# Edits to a helical minibinder against an archaeal ArnR1-like protein

The target was an archaeal ArnR1-like winged helix-turn-helix domain-containing protein, possibly represented by a single domain: MTRSKSPPPSKAAERLMEYLDIIKMAQDQRGKALWYDIYRRAGNQYQTDSMIQYLQDNGLIGGNKEEGYHMTEKGHTWHDILKKHRDLVGVLTRELSGDRRKEW

The starting design was a minibinder of 79 residues: MKVSSSEIFDRNPPILQRLIGRLEEILKEASKGKKSKKTRKKKLRRLKEVFKQFDKWMKPLEEAARELEREFKRDFRRR

The predicted pose of the binder on its target:
């Protein structure tokens, strides 16, 4: 989608966006996100638990493993910010560099 | 008194939303016309500056994520 290096700093921000996106999609589809939804991205139990704890500690998600997780209002706010930023980077790259993806 | 990470997630959204709004405005102006190369270069400079400000306000999140990555590194996933 976006190929620019203009916003390179955010491995952390990109990772956060990806996890929030996973949780939002699971919540939209099933009403809640499960531990395994996050595990599929994280790849191991320690990283899964650490990411969930981080998201919970910062108030971005609520719930627990048994009942499932959901995004809080703060989580939705940050998801929206990060998504818009990524989209704008993509548009900026195409618009101002003149380097549109050509369909050859 | 409170967690510093939580403070960032509480305080920074309005600033980041304003910066997003500024980016959208600059893009509207840029898409409006094909001006001289000098004018385009100036607009690109402005956009880079706003992106730098956005990254500045995201910096505490990056620092917190670095600590998380160190824990992942112990897991040998990152080298």
């Amino acid at each position: 989608m976006t190929r620019s290096k203009s916003p390179p700093p955010s491995k952390a921000a990109e990772r956060l966006m990806e996890y929030l996106d996973i949780i939002k999609m699971a919540q939209d589809q099933r009403g809640k996100a499960l531990w395994y939804d996050i595990y599929r991205r994280a790849g191991n139990q320690y990283q899964t638990d650490s990411m969930i704890q981080y998201l919970q500690d910062n108030g971005l998600i609520g719930g627990n493993k048994e009942e499932g997780y959901h995004m809080t209002e703060k989580g939705h706010t940050w998801h929206d910010i990060l998504k818009k930023h990524r989209d704008l980077v993509g548009v900026l790259t195409r618009e101002l560099s003149g380097d549109r993806r050509k369909e050859w | 008194m409170k967690v510093s990470s939580s403070e960032i997630f509480d305080r920074n959204p309005p600033i980041l939303q304003r910066l997003i709004g500024r980016l959208e405005e600059i893009l509207k102006e840029a898409s409006k016309g094909k001006k001289s190369k000098k004018t385009r270069k100036k607009k690109l400079r402005r956009l880079k500056e706003v992106f730098k400000q956005f990254d500045k306000w995201m910096k505490p999140l990056e620092e917190a994520a670095r600590e998380l990555e160190r824990e992942f590194k112990r897991d040998f996933r990152r080298r």

The site was largely helical. Binder helix 1 ran from target N58 and K74 across W78 and I81 to a nonpolar patch around L88, V91 and L92. Helix 2 returned from target L96 past H85 toward R15 and Y46. All structures and binding effects described here were computed rather than measured and, however plausible, remain predictions. Each trial edited the best design so far, called the baseline, and was compared with it.

## Helix 1 along the target's nonpolar face

Trial 1 introduced L23P, which was predicted to be very harmful. Binder L23 had rested against target L88, and the variant could not be placed reliably on the target. Proline lacks the backbone amide hydrogen needed within a helix, so it probably distorted helix 1 as well as removing the leucine contact.

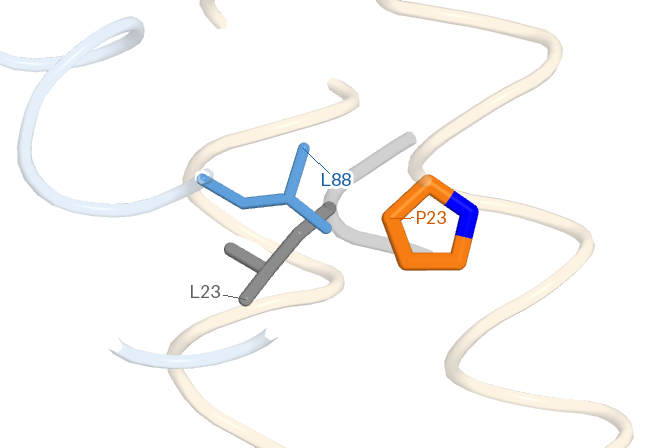
L23P is shown beside target L88, with the old side chain in gray, the new one in orange and the target residue in blue. The close-ups each come from a single predicted structure, whose polar contacts are dashed; the text follows the consensus of the predictions, so the two can differ.

Trial 2 combined I20L with E62M and was predicted to bind more weakly. Binder I20 had lain against target I81, K84 and L88, while E62 had only grazed target S10 and A12. No dependable complex emerged to distinguish the effect of altered branching from that of the lost charge.

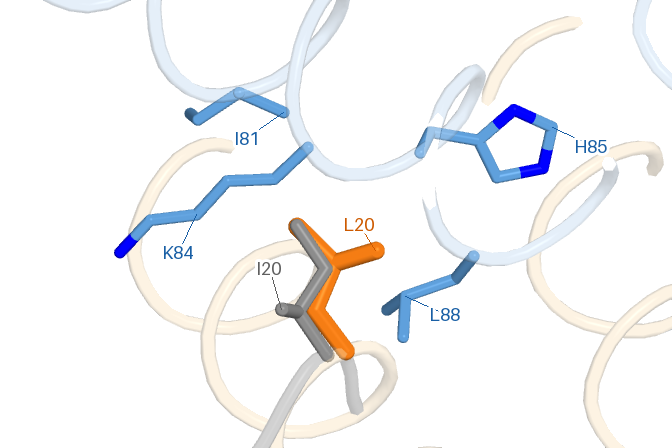
I20L is shown with target I81, K84, H85 and L88.

In trial 3, L23I and L27P were predicted to diminish binding sharply. The original leucines had covered target L88, V91 and L92, and the variant's position was uncertain. Another proline within the helix was a likely cause, although β-branched isoleucine also suits helices less well than leucine.

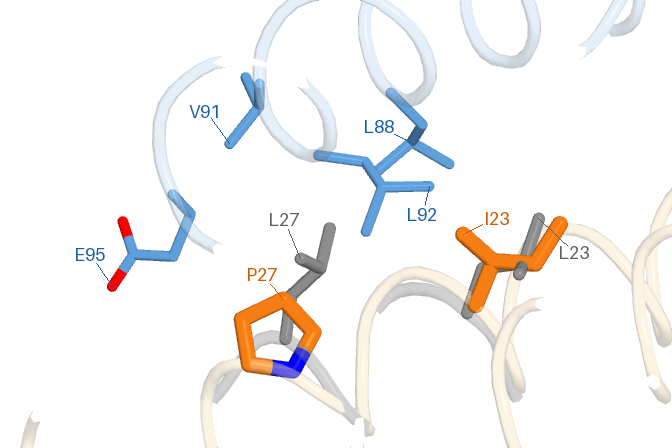
L27P and L23I are overlaid on the earlier pose near target L88, V91, L92 and E95.

Trial 4 tested P13D alone and was predicted to bind far more weakly. Binder P13 had nestled against target T77, W78 and I81. The variant had no trustworthy binding mode, plausibly because this mostly nonpolar surface could not compensate a carboxylate for losing its surrounding water.

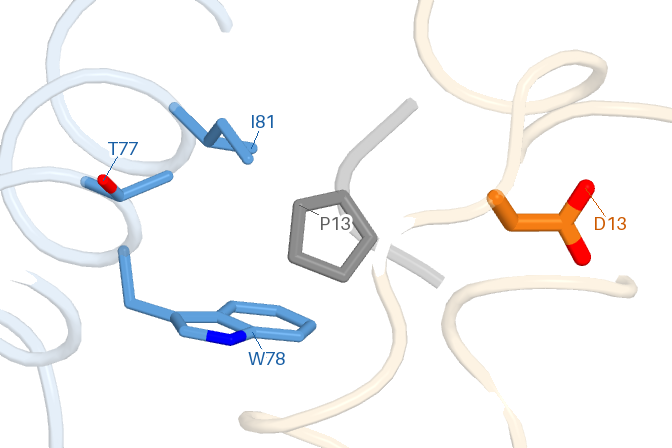
P13D is overlaid on the earlier pose beside target T77, W78 and I81.

Trial 5 paired E24M with D75S, a combination predicted to be very harmful. Binder E24 had leaned on target L88, and D75 had brushed target N44 and Q47. Both edits removed negative charge, but these modest contacts did not explain why the variant lacked a reliable placement.

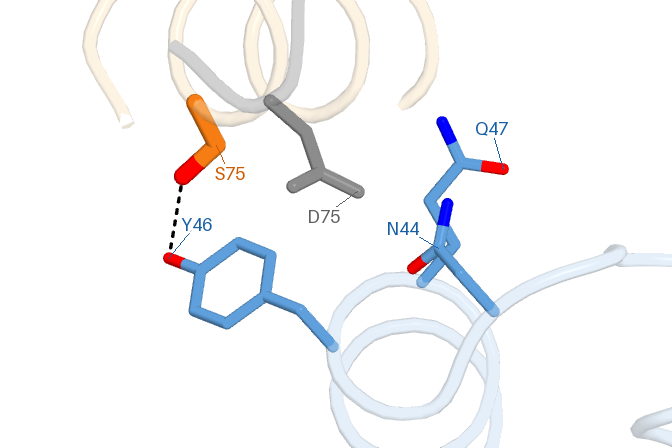
D75S is shown with target N44, Y46 and Q47.

## The middle of the interface and its edges

Trial 6 introduced S6P and F51L, which together were predicted to boost binding. Binder P6 kept only a faint contact with target N58, where serine had made a backbone hydrogen bond. Binder L51 retained target H85 and V89 but exchanged L92 for P7. On helix 1, L23 and I26 gained target L92 and I20 gained target H85, while P13 and I20 lost target I81. The smaller residue at 51 may have let helix 1 settle differently, but neither edit was tested alone. Both entered the baseline.

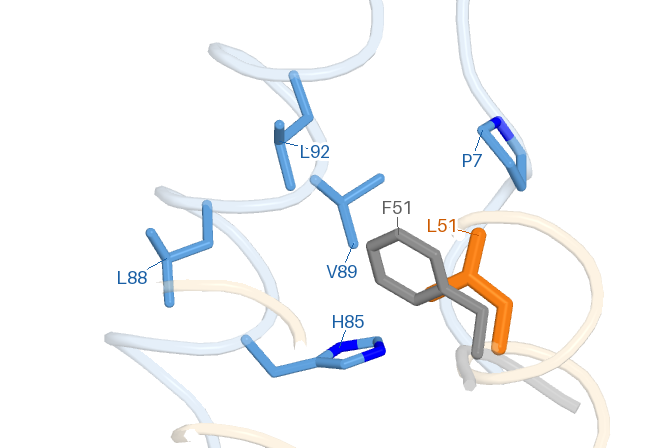
F51L is shown among target P7, H85, L88, V89 and L92.

In trial 7, S31R and D75R were predicted to be helpful. Neither original residue had touched the target consistently. Binder R31 now just reached target V91 and E95, whereas R75 still had no steady partner. Binder F72 also gained target D49, and L51 lost target V89. A positive charge near target E95 offered a plausible, unproven explanation. Both edits were carried forward.

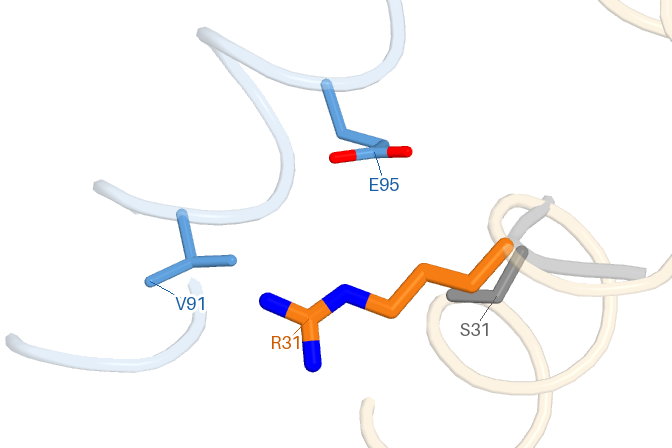
S31R is shown near target V91 and E95.

Trial 8 made the edit R31K, which was predicted to be harmless but no improvement. Lysine kept the glancing contact with target E95 and lost that with V91, suggesting that either positive side chain suited this edge. The baseline kept arginine.

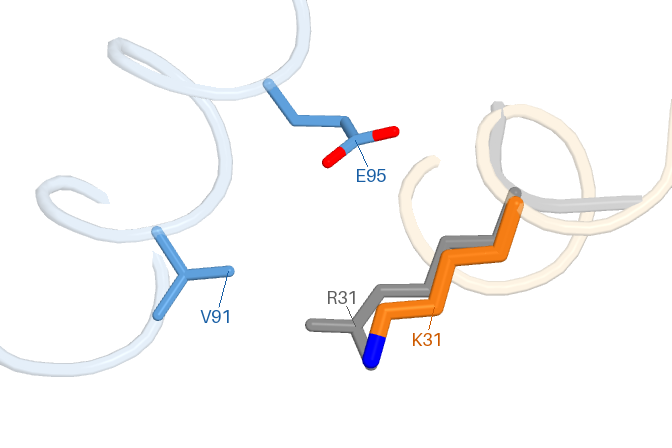
R31K is shown beside target V91 and E95.

## Contacts around target Y46, Y54 and W78

Trial 9 combined L61H with F72L and was predicted to diminish binding. Binder L61 had contacted target A13, L16 and Y54, whereas histidine engaged only Y54, adding hydrogen bonds to it. Binder F72 had spanned target Y46, D49 and S50, whereas leucine reached only S50. Contacts also shifted elsewhere, including the loss of a hydrogen bond from binder E62 to target A12. The new polar bonds apparently did not repay the lost packing, though the two edits could not be separated.

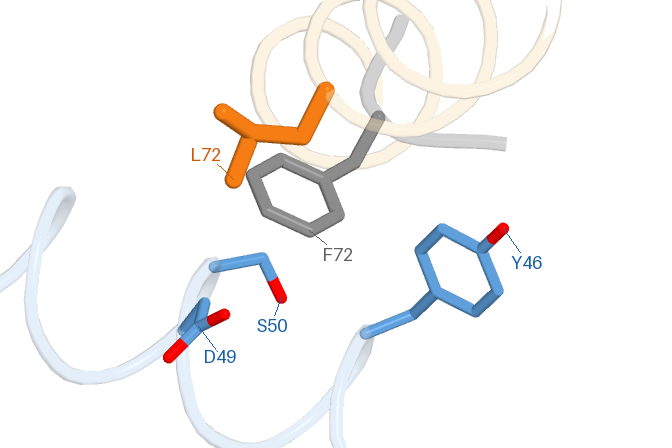
F72L is shown with target Y46, D49 and S50.

Trial 10 tested I20L alone, and predicted binding was essentially unchanged. Leucine kept target K84 and H85 and added I81. Binder K35 gained a salt bridge to target E95, while binder L47 lost target L96 and E62 lost its hydrogen bond to target A12. This tolerance cast suspicion on E62M in trial 2, although the baseline had since changed. I20 was retained.

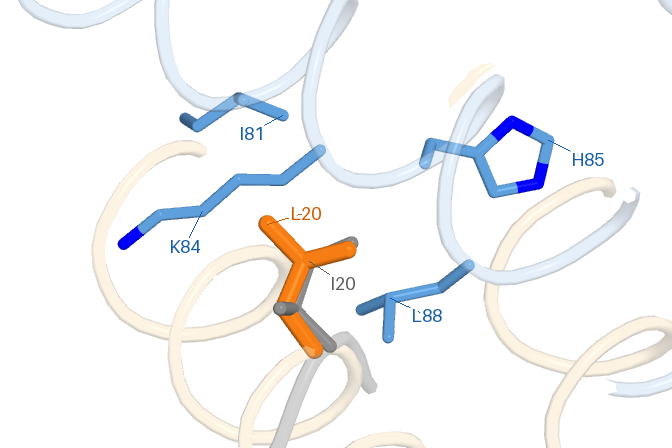
I20L is shown among target I81, K84, H85 and L88.

Trial 11 introduced P13F and was predicted to bind far more tightly. Phenylalanine met the same target residues as proline, T77, W78 and I81, but its broad ring probably covered them more fully, and removing proline may have steadied the helix. A preference for nonpolar surface would also fit the result for aspartate. Among other shifts, binder L23 gained target H85, L51 regained target V89, and F9 lost its backbone hydrogen bond to target W78. P13F joined the baseline.

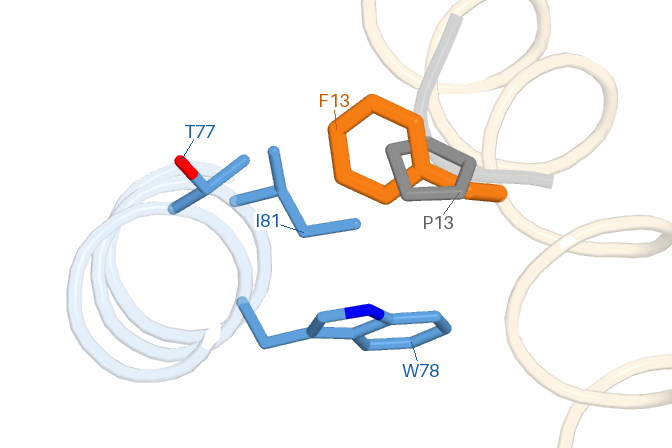
P13F is shown against target T77, W78 and I81.

## Helix 2 and its neighbors on helix 1

In trial 12, L44K and F54M were predicted to be very harmful. Binder K44 still lay against target L96, as leucine had. Binder F54 had bridged target S10, L82 and H85, but methionine kept only H85, and the adjacent binder D55 lost its hydrogen bonds to the backbone of target K11 and A12. The rigid ring may have supported this region in a way that a flexible chain could not.

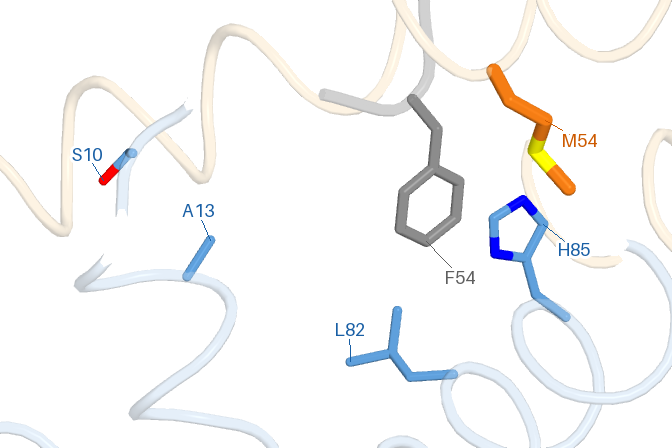
F54M is shown with target S10, A13, L82 and H85.

Trial 13 paired K59R with F72Y and was predicted to be neutral. Either basic residue at binder position 59 merely skimmed target A12, and tyrosine preserved the ring's contacts with target Y46, D49, S50 and Q53. Neither of these conservative edits was kept.

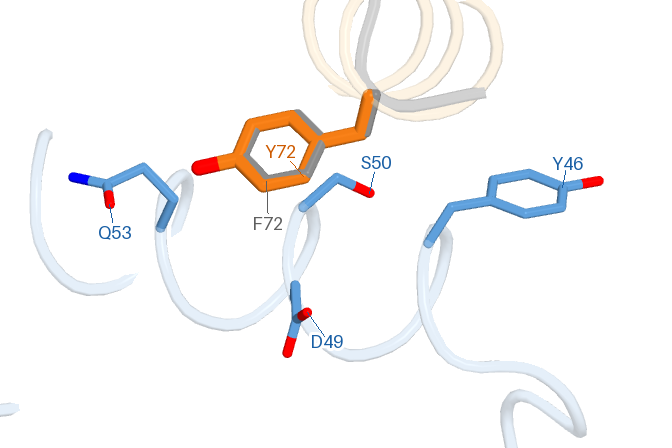
F72Y is shown beside target Y46, D49, S50 and Q53.

Trial 14 combined L44K with A65E, leaving predicted binding about the same. Binder K44 again held target L96. Binder E65 kept alanine's contact with target Y54, reached M51 and formed a salt bridge with R15. These gains may have been offset as binder L23 lost target H85, F54 lost target S10 and D55 lost its bond to target K11. The baseline stood. Tolerance of L44K here pointed toward F54M as the problem in trial 12, unless A65E had masked a cost.

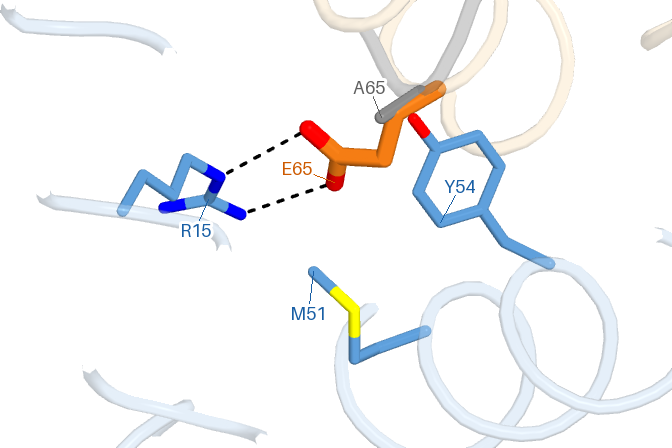
A65E is shown with target R15, M51 and Y54.

In trial 15, L27I and A65L were predicted to diminish binding greatly. Binder I27 kept target V91 but traded L92 for L88, while L65 reached target A12 and A13 in addition to Y54. The binder moved on the target, and its L23 lost target H85 and L92. Added bulk at 65, altered branching at 27, or both may have displaced it, so new local contacts did not imply a better overall fit.

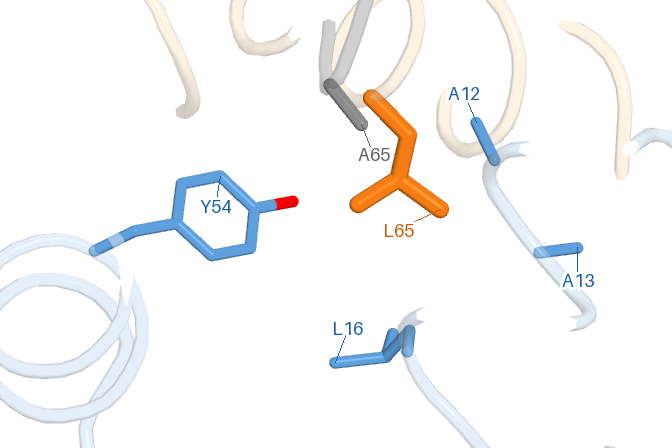
A65L is shown near target A12, A13, L16 and Y54, with the old binder overlaid on the new pose.

Trial 16 introduced F13W and L61A and was predicted to bind more weakly. Tryptophan retained target T77, W78 and I81. Binder A61 kept the backbone hydrogen bond to target Y54 but no longer reached W78. Binder F9 recovered its hydrogen bond to target W78 as S5 lost its own to target N58. Shortening the leucine plausibly left a gap, although the larger ring at 13 could also have fitted less well.

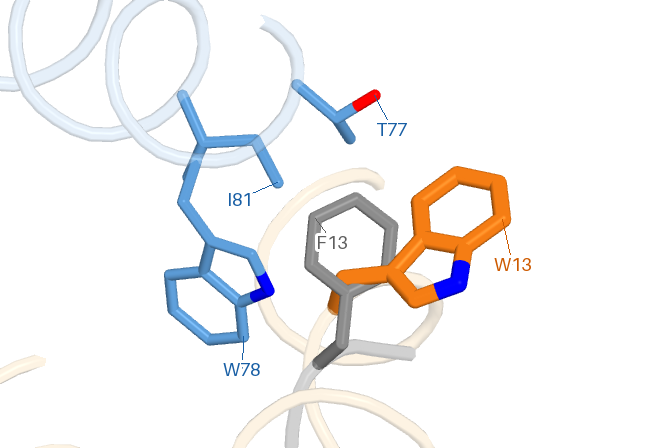
F13W is shown against target T77, W78 and I81.

Trial 17 tested K48R, which was predicted to make no appreciable difference. Neither side chain made a persistent target contact, and the charge was conserved. The baseline kept lysine.

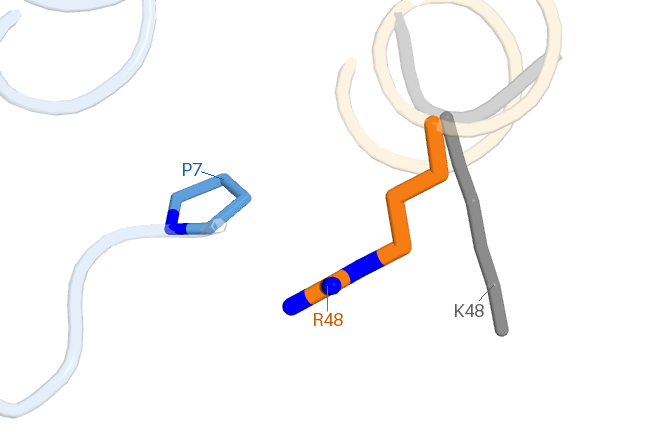
K48R is shown with target P7.

Trial 18 made the edit F72Y alone, and it was predicted to be harmless, without a clear benefit. Tyrosine covered target Y46, D49, S50 and Q53 as before and added a hydrogen bond to Q53. Such a bond may gain little when it replaces bonds to water. The edit was not adopted.

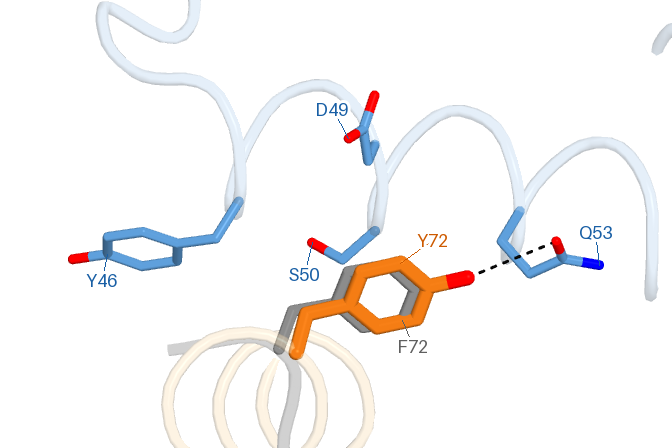
F72Y is shown with target Y46, D49, S50 and Q53.

## The whole interface

The best design came from trial 11 and carried S6P, P13F, S31R, F51L and D75R: MKVSSPEIFDRNFPILQRLIGRLEEILKEARKGKKSKKTRKKKLRRLKEVLKQFDKWMKPLEEAARELEREFKRRFRRR

It was predicted to bind far more tightly than the starting design, and its interface was modelled with confidence.

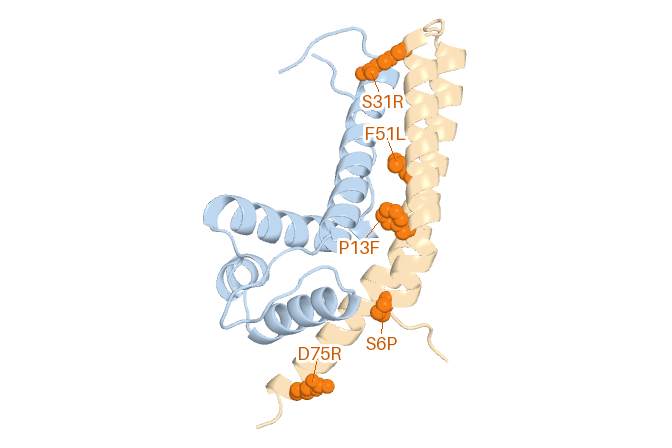
The final complex is shown with the target in pale blue, the binder in pale orange and the side chains that differ from the start as orange spheres.

The predictions favored a continuous nonpolar face on binder helix 1, with F9, F13 and L16 around target W78, isoleucine or leucine at 20, and L23, I26 and L27 against target L92. Phenylalanine at 13 gave the clearest gain from a single edit. Charged binder residues bordered this face in the final model, pairing D10 with target K74, E24 with target K84 and R31 with target E95. Lysine served about equally at 31.

On binder helix 2, the predictions were consistent with keeping leucine at 51 and 61, phenylalanine at 54 beside the hydrogen-bonding D55, and phenylalanine or tyrosine at 72, although most of this evidence came from paired edits. Binder E62 and E69 complemented target R15. The predictions disfavored proline in the middle of helix 1 and aspartate at 13. Less certainly, they argued against losing the rings at 54 and 72, making 61 small or polar, or combining leucine at 65 with isoleucine at 27.